Engineer: Which surface of the target does the binder cover? The target is a DUF192 domain-containing protein from Actinomycetota, and the binder is a minibinder of 79 residues.
Target sequence: MLRLATALSVTAVLSGSVTFPHGRALIRTPQSTVTVRIEIAETTAQLQQGLMGRRSLAPRNGMAFLFATDTRGRFWMKDTTIPLSIAFWGKAGRILRILDMAPCRTDPCKVYDPHVAFRGALEVNRGAFARWGVHRGAVVTIRRT
Starting binder sequence: MDEILKLFLKELVESPFIGPPPSDKEIAAMMEEVLEENGIEVSPKEFEDYFKKVKEFDERLYAALGKEETKELIKEYGI

In silico complex, binder last:
């Protein structure tokens, strides 16, 4: 019981300082190139934090999750209140799968597995990829700031 | 290694939890799904014993996720 309260004070010094590098995701479609302003999650702490606790996401903003090797896994919306869409891309940057994800306030939360190996994923507001004309086959390039 | 344990660990390797650490309920739900898919039943005590080992593996897997260390971890467990 005291550990939860004191862990907040200790982890608030360390974990409350989780920061994300910034950059842009350039998404090439047959019609255009869409630019998304991104925060980048790569470290274990950044991956754990993700978009948890965010109350909103600007229309052209997102979070990119980047992996050094081919990766598989399930994403989920624990403590995430923003409805999101997620795109997964492979080694060449080609989007392989796009999923819509609902906020979760329960335990357990629904998991979302693309069932493909990926090198990155981009989370944006739900429906944004469709509004931008971004579908499977679009090519993502990450530019760090 | 126990064959039932291998099923749980292989599920985690094929579909790790990415993002926030899973709760105990989320790990348990994954394990229940694996048991059901394979037609396996275990006692509550057996489930608790497996749960502890699966949770420990998940923590190690998560720390290695997206890195070359994942291959070494998989090799260490023989899965």
């Amino acid at each position: 019981m005291l550990r939860l309260a004191t862990a907040l004070s200790v982890t608030a010094v360390l974990s409350g300082s989780v920061t994300f590098p910034h950059g842009r995701a350039l998404i090439r479609t047959p019609q255009s190139t869409v630019t998304v302003r991104i925060e980048i999650a790569e470290t274990t702490a950044q991956l754990q934090q993700g978009l948890m606790g965010r109350r909103s996401l600007a229309p052209r903003n997102g979070m990119a999750f980047l992996f050094a090797t081919d990766t598989r896994g399930r994403f989920w919306m624990k403590d995430t209140t923003i409805p999101l869409s997620i795109a997964f891309w492979g080694k060449a940057g080609r989007i392989l799968r796009i999923l819509d994800m609902a906020p979760c306030r329960t335990d357990p939360c629904k998991v979302y597995d693309p069932h493909v190996a990926f090198r990155g994923a981009l989370e944006v507001n739900r429906g944004a990829f469709a509004r931008w004309g971004v579908h499977r086959g679009a090519v993502v390039t990450i530019r760090r700031t | 290694m126990d064959e039932i344990l291998k099923l749980f660990l292989k599920e985690l390797v094929e579909s790790p939890f990415i993002g926030p650490p899973p709760s105990d309920k989320e790990i348990a739900a994954m394990m229940e799904e694996v048991l059901e898919e394979n037609g396996i039943e275990v006692s509550p005590k057996e489930f608790e014993d497996y749960f502890k080992k699966v949770k420990e593996f998940d923590e190690r897997l998560y720390a290695a996720l997206g890195k070359e260390e994942t291959k070494e971890l998989i090799k260490e467990y023989g899965i």

Analyst: It covers a patch centred on the target's loop from R72 to W76. Target F67 and F118 add greasy surface from neighbouring strands, while T44, L47 and Q48 form a helical edge. On another side lie target K78 and the loop carrying D107, P108 and C109. The patch is therefore part hydrophobic and part charged, with R74 and K78 positive and D107 and D113 negative.

The starting binder lays its loop from S15 to S23 across this patch. Binder I18 packs among target F67, G73, F75 and F118, and binder P20 packs on target M52, W76 and K78. Binder E11, in helix 1, forms a salt bridge with target R74. Binder E26, in helix 2, sits against W76 and P108 but close to the like charge of D107. Binder Y62, in helix 3, covers T44 and Q48.

Every structure and every verdict on binding here is computed, not measured at the bench.

Engineer: The first variant is E11Y+P22I, with one mutation in helix 1 and one in the loop. How does it compare with the starting design?

Analyst: It is a poorer predicted binder, so the starting design stays in place. Before the change, binder E11 pairs with target R74 and binder P22 packs on target W76. The variant has no reliable modelled pose, so its new contacts can't be read. Tyrosine carries no negative charge to pair with R74, which may contribute, but the two mutations aren't separated.

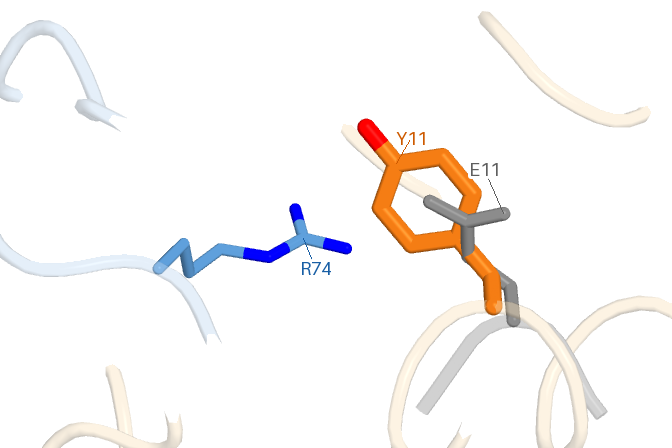
Close-up of E11Y laid onto the earlier design's pose, with the old side chain in gray, the new one in orange and target R74 in blue. Only one of the repeated predictions is pictured each time, with dashes for its possible hydrogen bonds; a bond that most other predictions lack is treated as absent in the text.

Engineer: Next is E11D+E26D, which shortens two acidic side chains, one in helix 1 and one in helix 2. What happens?

Analyst: Predicted affinity is higher, and this variant becomes the best design so far. Binder D11 keeps the salt bridge with target R74 and adds a backbone H-bond to it. Binder D26 still packs on W76 and P108 and still bonds to the backbone of C109, but it now also forms a salt bridge with target K78. Its closeness to D107 remains a drawback. Elsewhere, binder I18 loses a backbone H-bond to W76, while F17 starts packing on that same residue. The added charge pairing with K78 probably helps, though the pair shares the credit.

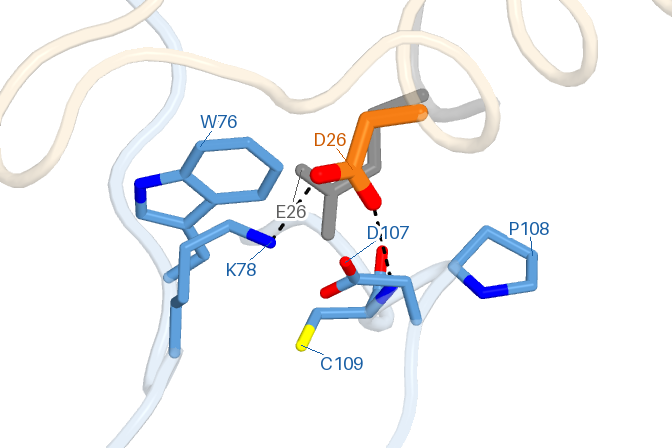
Close-up of E26D with target W76, K78, D107, P108 and C109.

Engineer: From that design, S15Q+P16Y changes two neighbouring loop residues. What is the prediction?

Analyst: The variant is a far poorer predicted binder and is set aside. In the best design so far, binder S15 is bonded to target R74 through both its backbone and its side chain, and its side chain also reaches D113. Binder P16 shares a backbone-to-backbone H-bond with R74. The model gives no trustworthy placement for Q15 or Y16. Both new side chains are larger than the old ones, so crowding is a plausible cause, but either could be responsible.

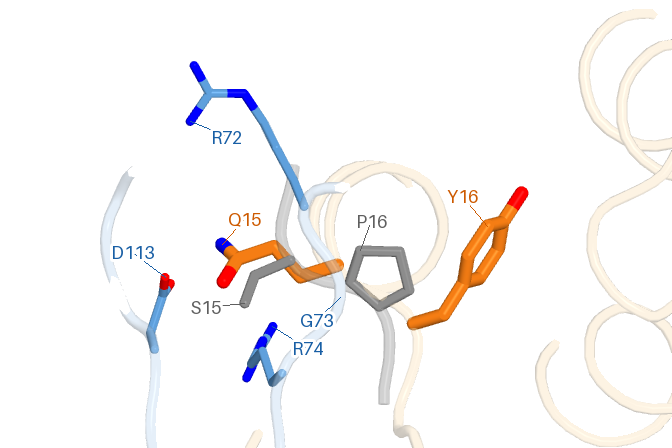
Close-up of S15Q and P16Y with target R72, G73, R74 and D113.

Engineer: L12Y+P16A puts a larger side chain in helix 1 and a smaller one in the loop. Does that fare differently?

Analyst: It is expected to reduce affinity by a wide margin, and the best design so far is unchanged. Binder L12 only grazes target R74, whereas P16 holds R74 through the backbone. The variant's pose is too uncertain to show whether that bond survives. Alanine lacks proline's rigid ring, so the loop may hold its shape less well, but L12Y could equally be the cause.

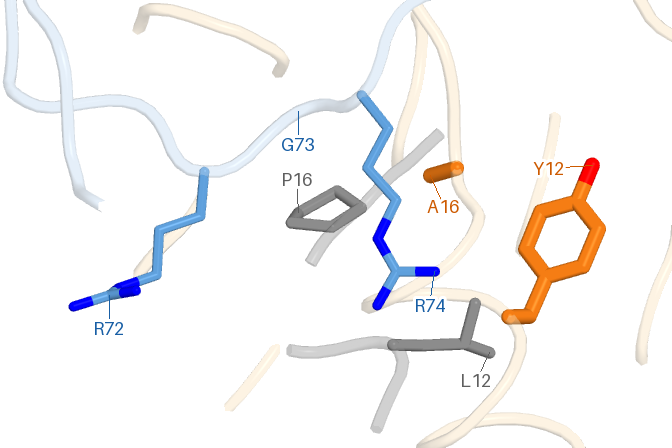
Close-up of P16A and L12Y with target R72, G73 and R74.

Engineer: What about I18S+A63R, with one mutation in the loop and one in helix 3?

Analyst: The modelled interaction gets much weaker, and the variant isn't kept. Binder I18 is buried against target F67, G73, F75 and F118, with a backbone-to-backbone H-bond to R74. Binder A63 has only a light touch on T44. No dependable pose emerges for the pair. Serine is small and polar, a poor match for a greasy pocket, so losing I18 is a likely contributor, though the effect of A63R can't be excluded.

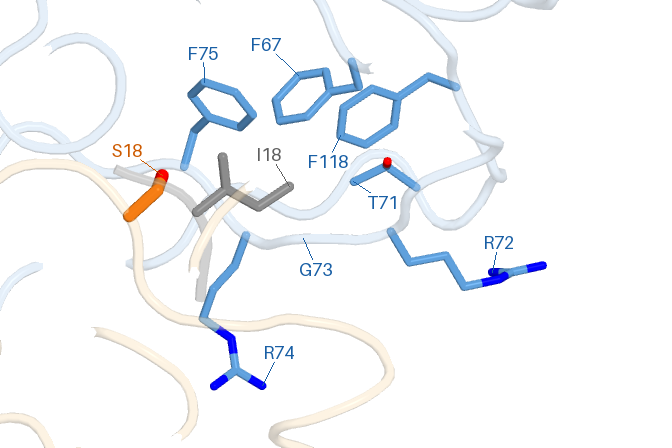
Close-up of I18S with target F67, T71, R72, G73, R74, F75 and F118.

Engineer: G19P+D26S changes a loop glycine and the helix 2 aspartate. How does it do?

Analyst: It is a much poorer predicted binder, so D26 and G19 both stay. Binder D26 supplies the salt bridge with target K78 and a bond to the backbone of C109, while G19 lies lightly against L47, Q48 and W76. The modelled complex isn't settled enough to list replacement contacts. Serine has no charge to offer K78, and proline is bulkier and stiffer than glycine. Either change could matter.

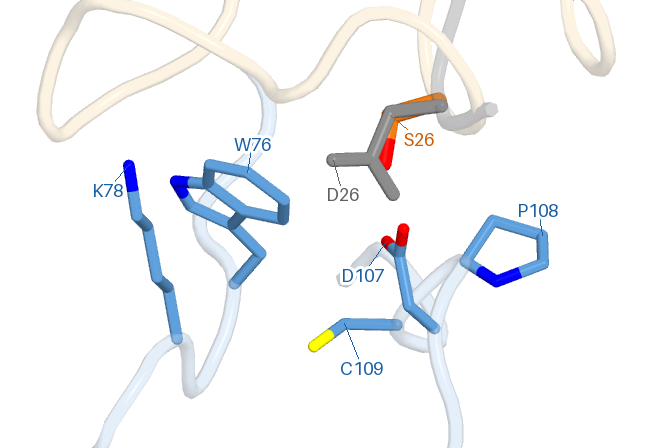
Close-up of D26S with target W76, K78, D107, P108 and C109.

Engineer: S23Q+D26P changes the end of the loop and the same helix 2 position. What does the prediction say?

Analyst: Predicted affinity is lower, and the best design so far holds. This time the contacts can be read. Binder S23 gives up its H-bond to target D107, and Q23 merely brushes W76. P26 still packs on W76 but has lost P108, the salt bridge with K78 and the bond to C109. Binder I18 gains a backbone-to-backbone H-bond with W76, which evidently doesn't compensate. Proline's side chain can neither carry charge nor form H-bonds, which fits the losses at position 26.

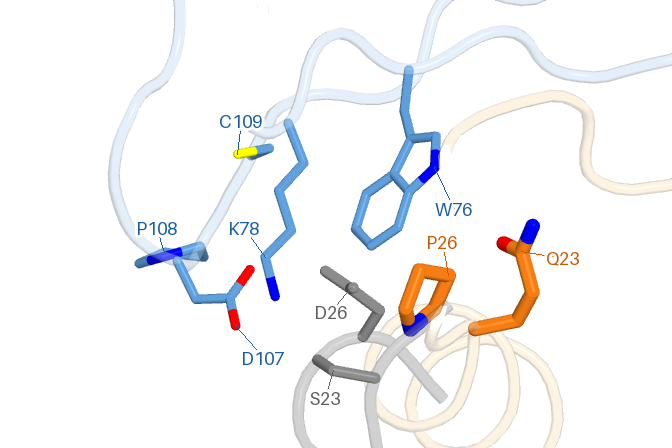
Close-up of D26P and S23Q with target W76, K78, D107, P108 and C109.

Engineer: I74V is a single mutation in helix 4. Does trimming that side chain matter?

Analyst: The variant is predicted to bind about as well as before, so the best design so far stays as it is. Neither I74 nor V74 makes a steady contact with the target. Both are hydrophobic and similar in size, which fits the flat result.

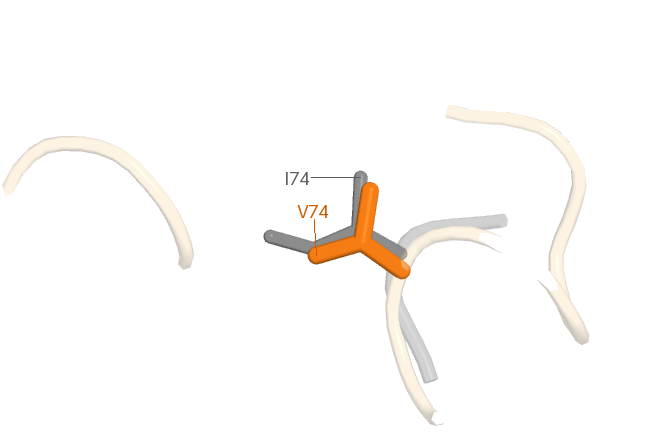
Close-up of I74V, with no target residue close enough to be drawn.

Engineer: P21K is also a single mutation, this time in the loop. What does a lysine do there?

Analyst: It is a better predicted binder and becomes the best design so far. The local contacts don't explain why: P21 lies loosely near target Q48, W76 and K78, and K21 is just as loose near W76 and K78. The visible gains are elsewhere. Binder Y62 adds a backbone H-bond to Q48, and L65 adds a backbone H-bond to T44 and packs on L47. Binder S15 loses a bond to R74 in exchange. Since nothing else changes, the gain belongs to P21K, even if its route is unclear.

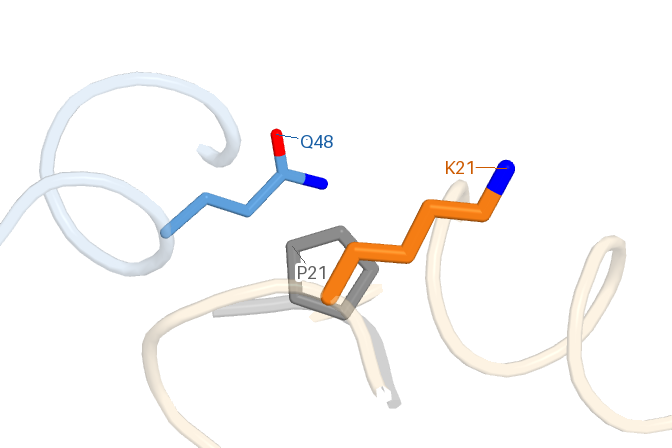
Close-up of P21K with target Q48.

Engineer: L7I+K25R makes two conservative changes, in helix 1 and helix 2. Is there any effect?

Analyst: This variant is expected to enhance affinity, and it is carried forward. Binder position 7 has no steady target contact before or after. Binder R25 packs on target D107, just as K25 does, and both side chains are positively charged beside that acidic residue. The contacts therefore give no clear reason for the improvement, nor do they show which mutation brings it.

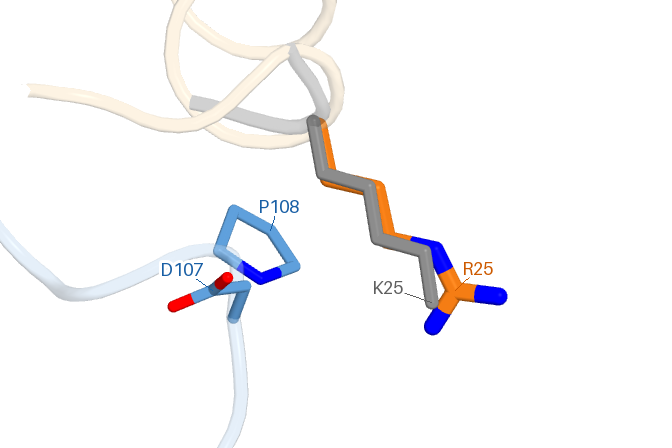
Close-up of K25R with target D107 and P108.

Engineer: E14D+Y62H shortens an acid in helix 1 and swaps an aromatic residue in helix 3. What follows?

Analyst: The variant is a far poorer predicted binder, and Y62 and E14 remain. Binder H62 still packs on target Q48 but loses the backbone H-bond to it. Binder D14 only skims R72, where E14 also reaches G73. Further off, G19, P20 and L65 lose backbone H-bonds to L47, W76 and T44. The loss of several backbone bonds fits a weaker interface, but the contacts don't say which mutation starts it.

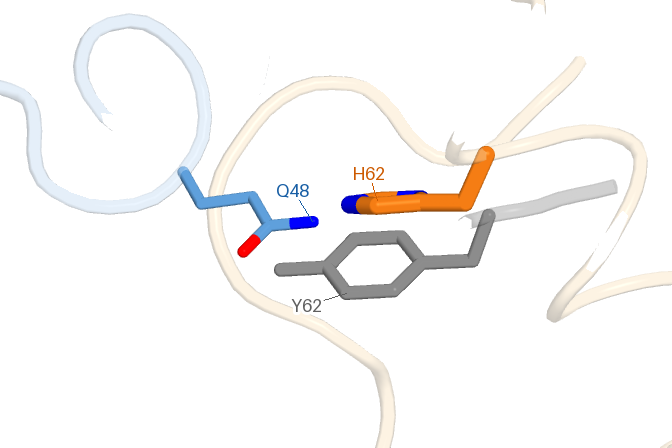
Close-up of Y62H in the variant with E14D, with target Q48.

Engineer: Y62H+K67S tries the histidine with a different partner, in the loop after helix 3. How does that compare?

Analyst: Predicted affinity is higher, and this is the new best design so far. Here binder H62 keeps both its packing on target Q48 and its backbone H-bond, and its side chain adds another H-bond to Q48. Position 67 touches T44 only lightly, whether lysine or serine. Binder P20 loses a backbone H-bond to W76. The extra polar contact with Q48 may help, but histidine's value clearly depends on what accompanies it.

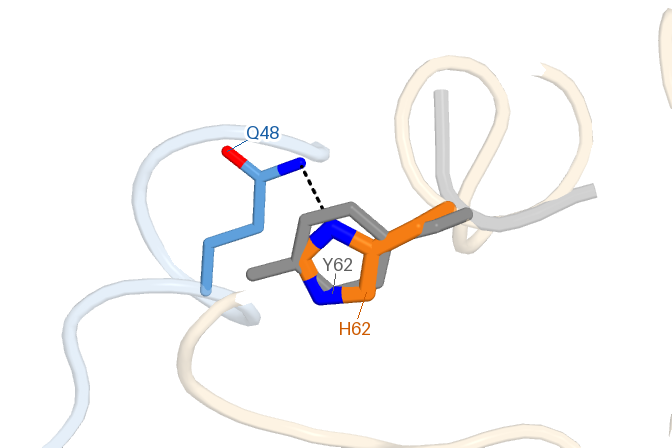
Close-up of Y62H in the variant with K67S, with target Q48.

Engineer: L12M+A63H changes one residue in helix 1 and one in helix 3. What is the outcome?

Analyst: The modelled interaction gets much weaker, so the variant is dropped. Binder M12 loses the faint contact L12 had with target R74, and H63 touches T44 but no longer Q48. Binder D11 also loses its backbone H-bond to R74, while P16 gains packing on G73. These are small shifts for so large a drop, and the contacts don't fully account for it.

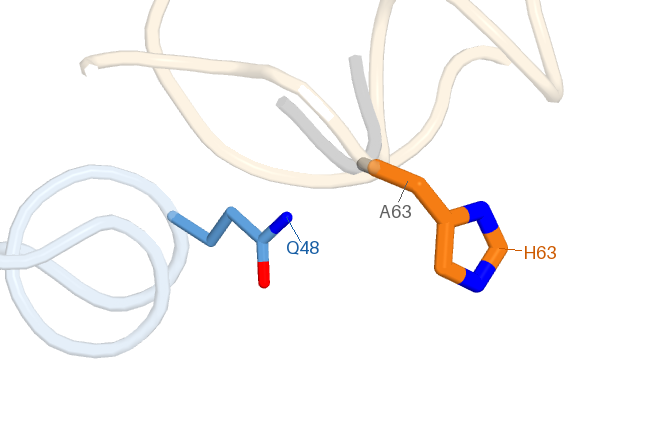
Close-up of A63H with target Q48.

Engineer: S15D+A29K adds a negative charge in the loop and a positive one in helix 2. Does the charge help?

Analyst: No, this is a poorer predicted binder, and the best design so far stands. Binder D15 does form a salt bridge with target R74, but it replaces the H-bond from S15 to D113 with a like charge close by. Binder D11 loses its backbone H-bond to R74, and F17 no longer packs on V111. K29 packs on P108 much as A29 does. Repulsion from D113 may offset the new salt bridge, though A29K could share the blame.

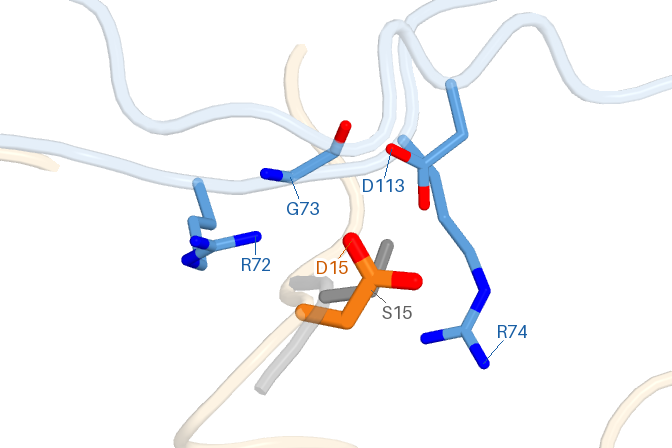
Close-up of S15D with target R72, G73, R74 and D113.

Engineer: E14D+R25K returns lysine to position 25 and shortens the helix 1 acid. Is anything gained or lost?

Analyst: Predicted affinity is essentially level, so neither mutation is adopted. Binder D14 has the same light contact with target R72 and G73 as E14. K25 packs on D107, as R25 does, and also on P108. Charge is preserved at both positions, which fits the lack of change.

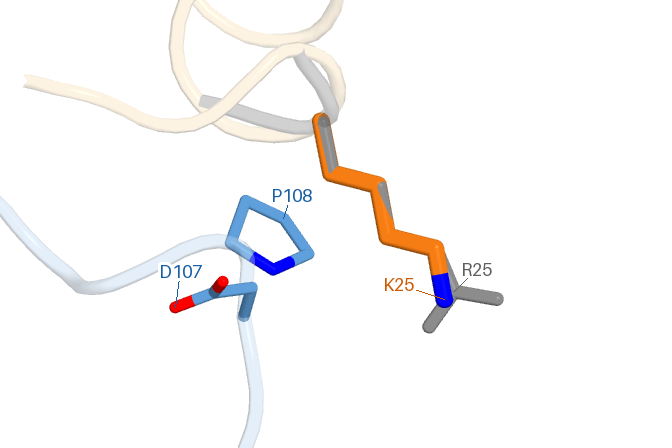
Close-up of R25K with target D107 and P108.

Engineer: R25S+A64R removes the charge at position 25 and adds one in helix 3. What then?

Analyst: The variant ranks alongside the best design so far, which is kept. Binder S25 packs on target P108 instead of D107, and D26 gains packing on P108 as well. R64 touches T44 as lightly as A64 does. Position 25 may simply contribute little, although A64R could be masking a small loss.

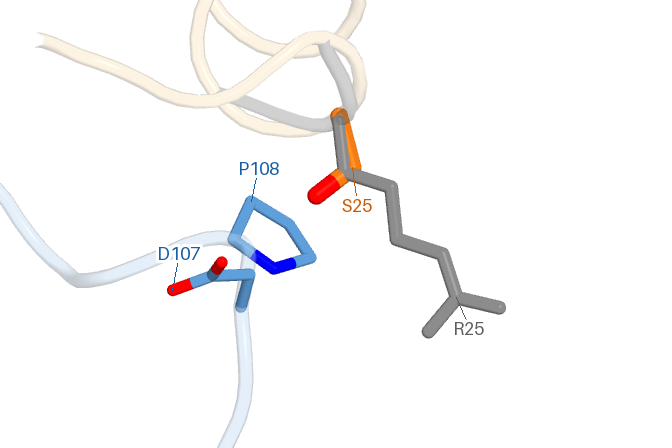
Close-up of R25S with target D107 and P108.

Engineer: D11N+P20F changes the helix 1 aspartate and a loop proline. How does it fare?

Analyst: It is expected to reduce affinity severely, and it isn't carried forward. Binder D11 has the salt bridge with target R74, and P20 packs on M52, W76 and K78. No believable pose is available to show what N11 and F20 do instead. Asparagine is neutral and can't replace the salt bridge, while phenylalanine is much larger than proline. Both are reasonable suspects.

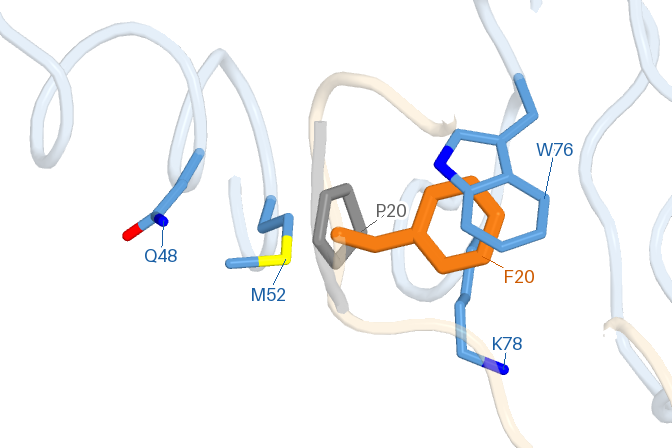
Close-up of P20F laid onto the earlier design's pose, with target Q48, M52, W76 and K78.

Engineer: Which design is the overall best?

Analyst: It is the variant that combines E11D+E26D, P21K, L7I+K25R and Y62H+K67S, and it is a far better predicted binder than the starting design.
Final binder sequence: MDEILKIFLKDLVESPFIGPKPSDRDIAAMMEEVLEENGIEVSPKEFEDYFKKVKEFDERLHAALGSEETKELIKEYGI

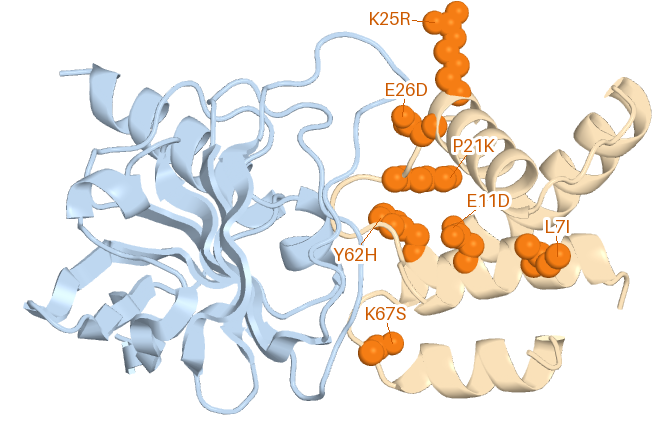
The whole final complex, with the target in pale blue, the binder in pale orange and the side chains that differ from the start as orange spheres.

Engineer: What does this target want from a binder?

Analyst: The predictions favor an acidic side chain at each end of the binding loop. Aspartate at binder position 11 pairs with target R74, and aspartate at 26 pairs with K78. Uncharged replacements at either position come out lower, always alongside a second mutation.

Between them, the loop needs a close fit. Position 18 favors a hydrophobic side chain for the pocket around target F67, F75 and F118. Position 15 favors a small polar one that can bond to both R74 and D113; glutamine and aspartate both appear in poorer variants. Prolines at 16 and 20 and glycine at 19 are best left alone, since every variant that changes them does much worse, though never with that change alone.

On the helical edge, histidine at 62 can bond to target Q48, but it succeeds with K67S and fails with E14D, so its partners matter. Changes at 12 and 63 appear only in much weaker variants, which argues for keeping leucine and alanine there.

Position 25 is forgiving: lysine, arginine and serine all appear in designs of similar rank. Lysine at 21 is the one improvement traced to a single mutation, even though its contacts don't explain it. What to avoid is bulk in the tight loop, polarity in the greasy pocket, and the loss of the acids facing R74 and K78. A new negative charge near target D113 also looks risky, even when it gains a salt bridge.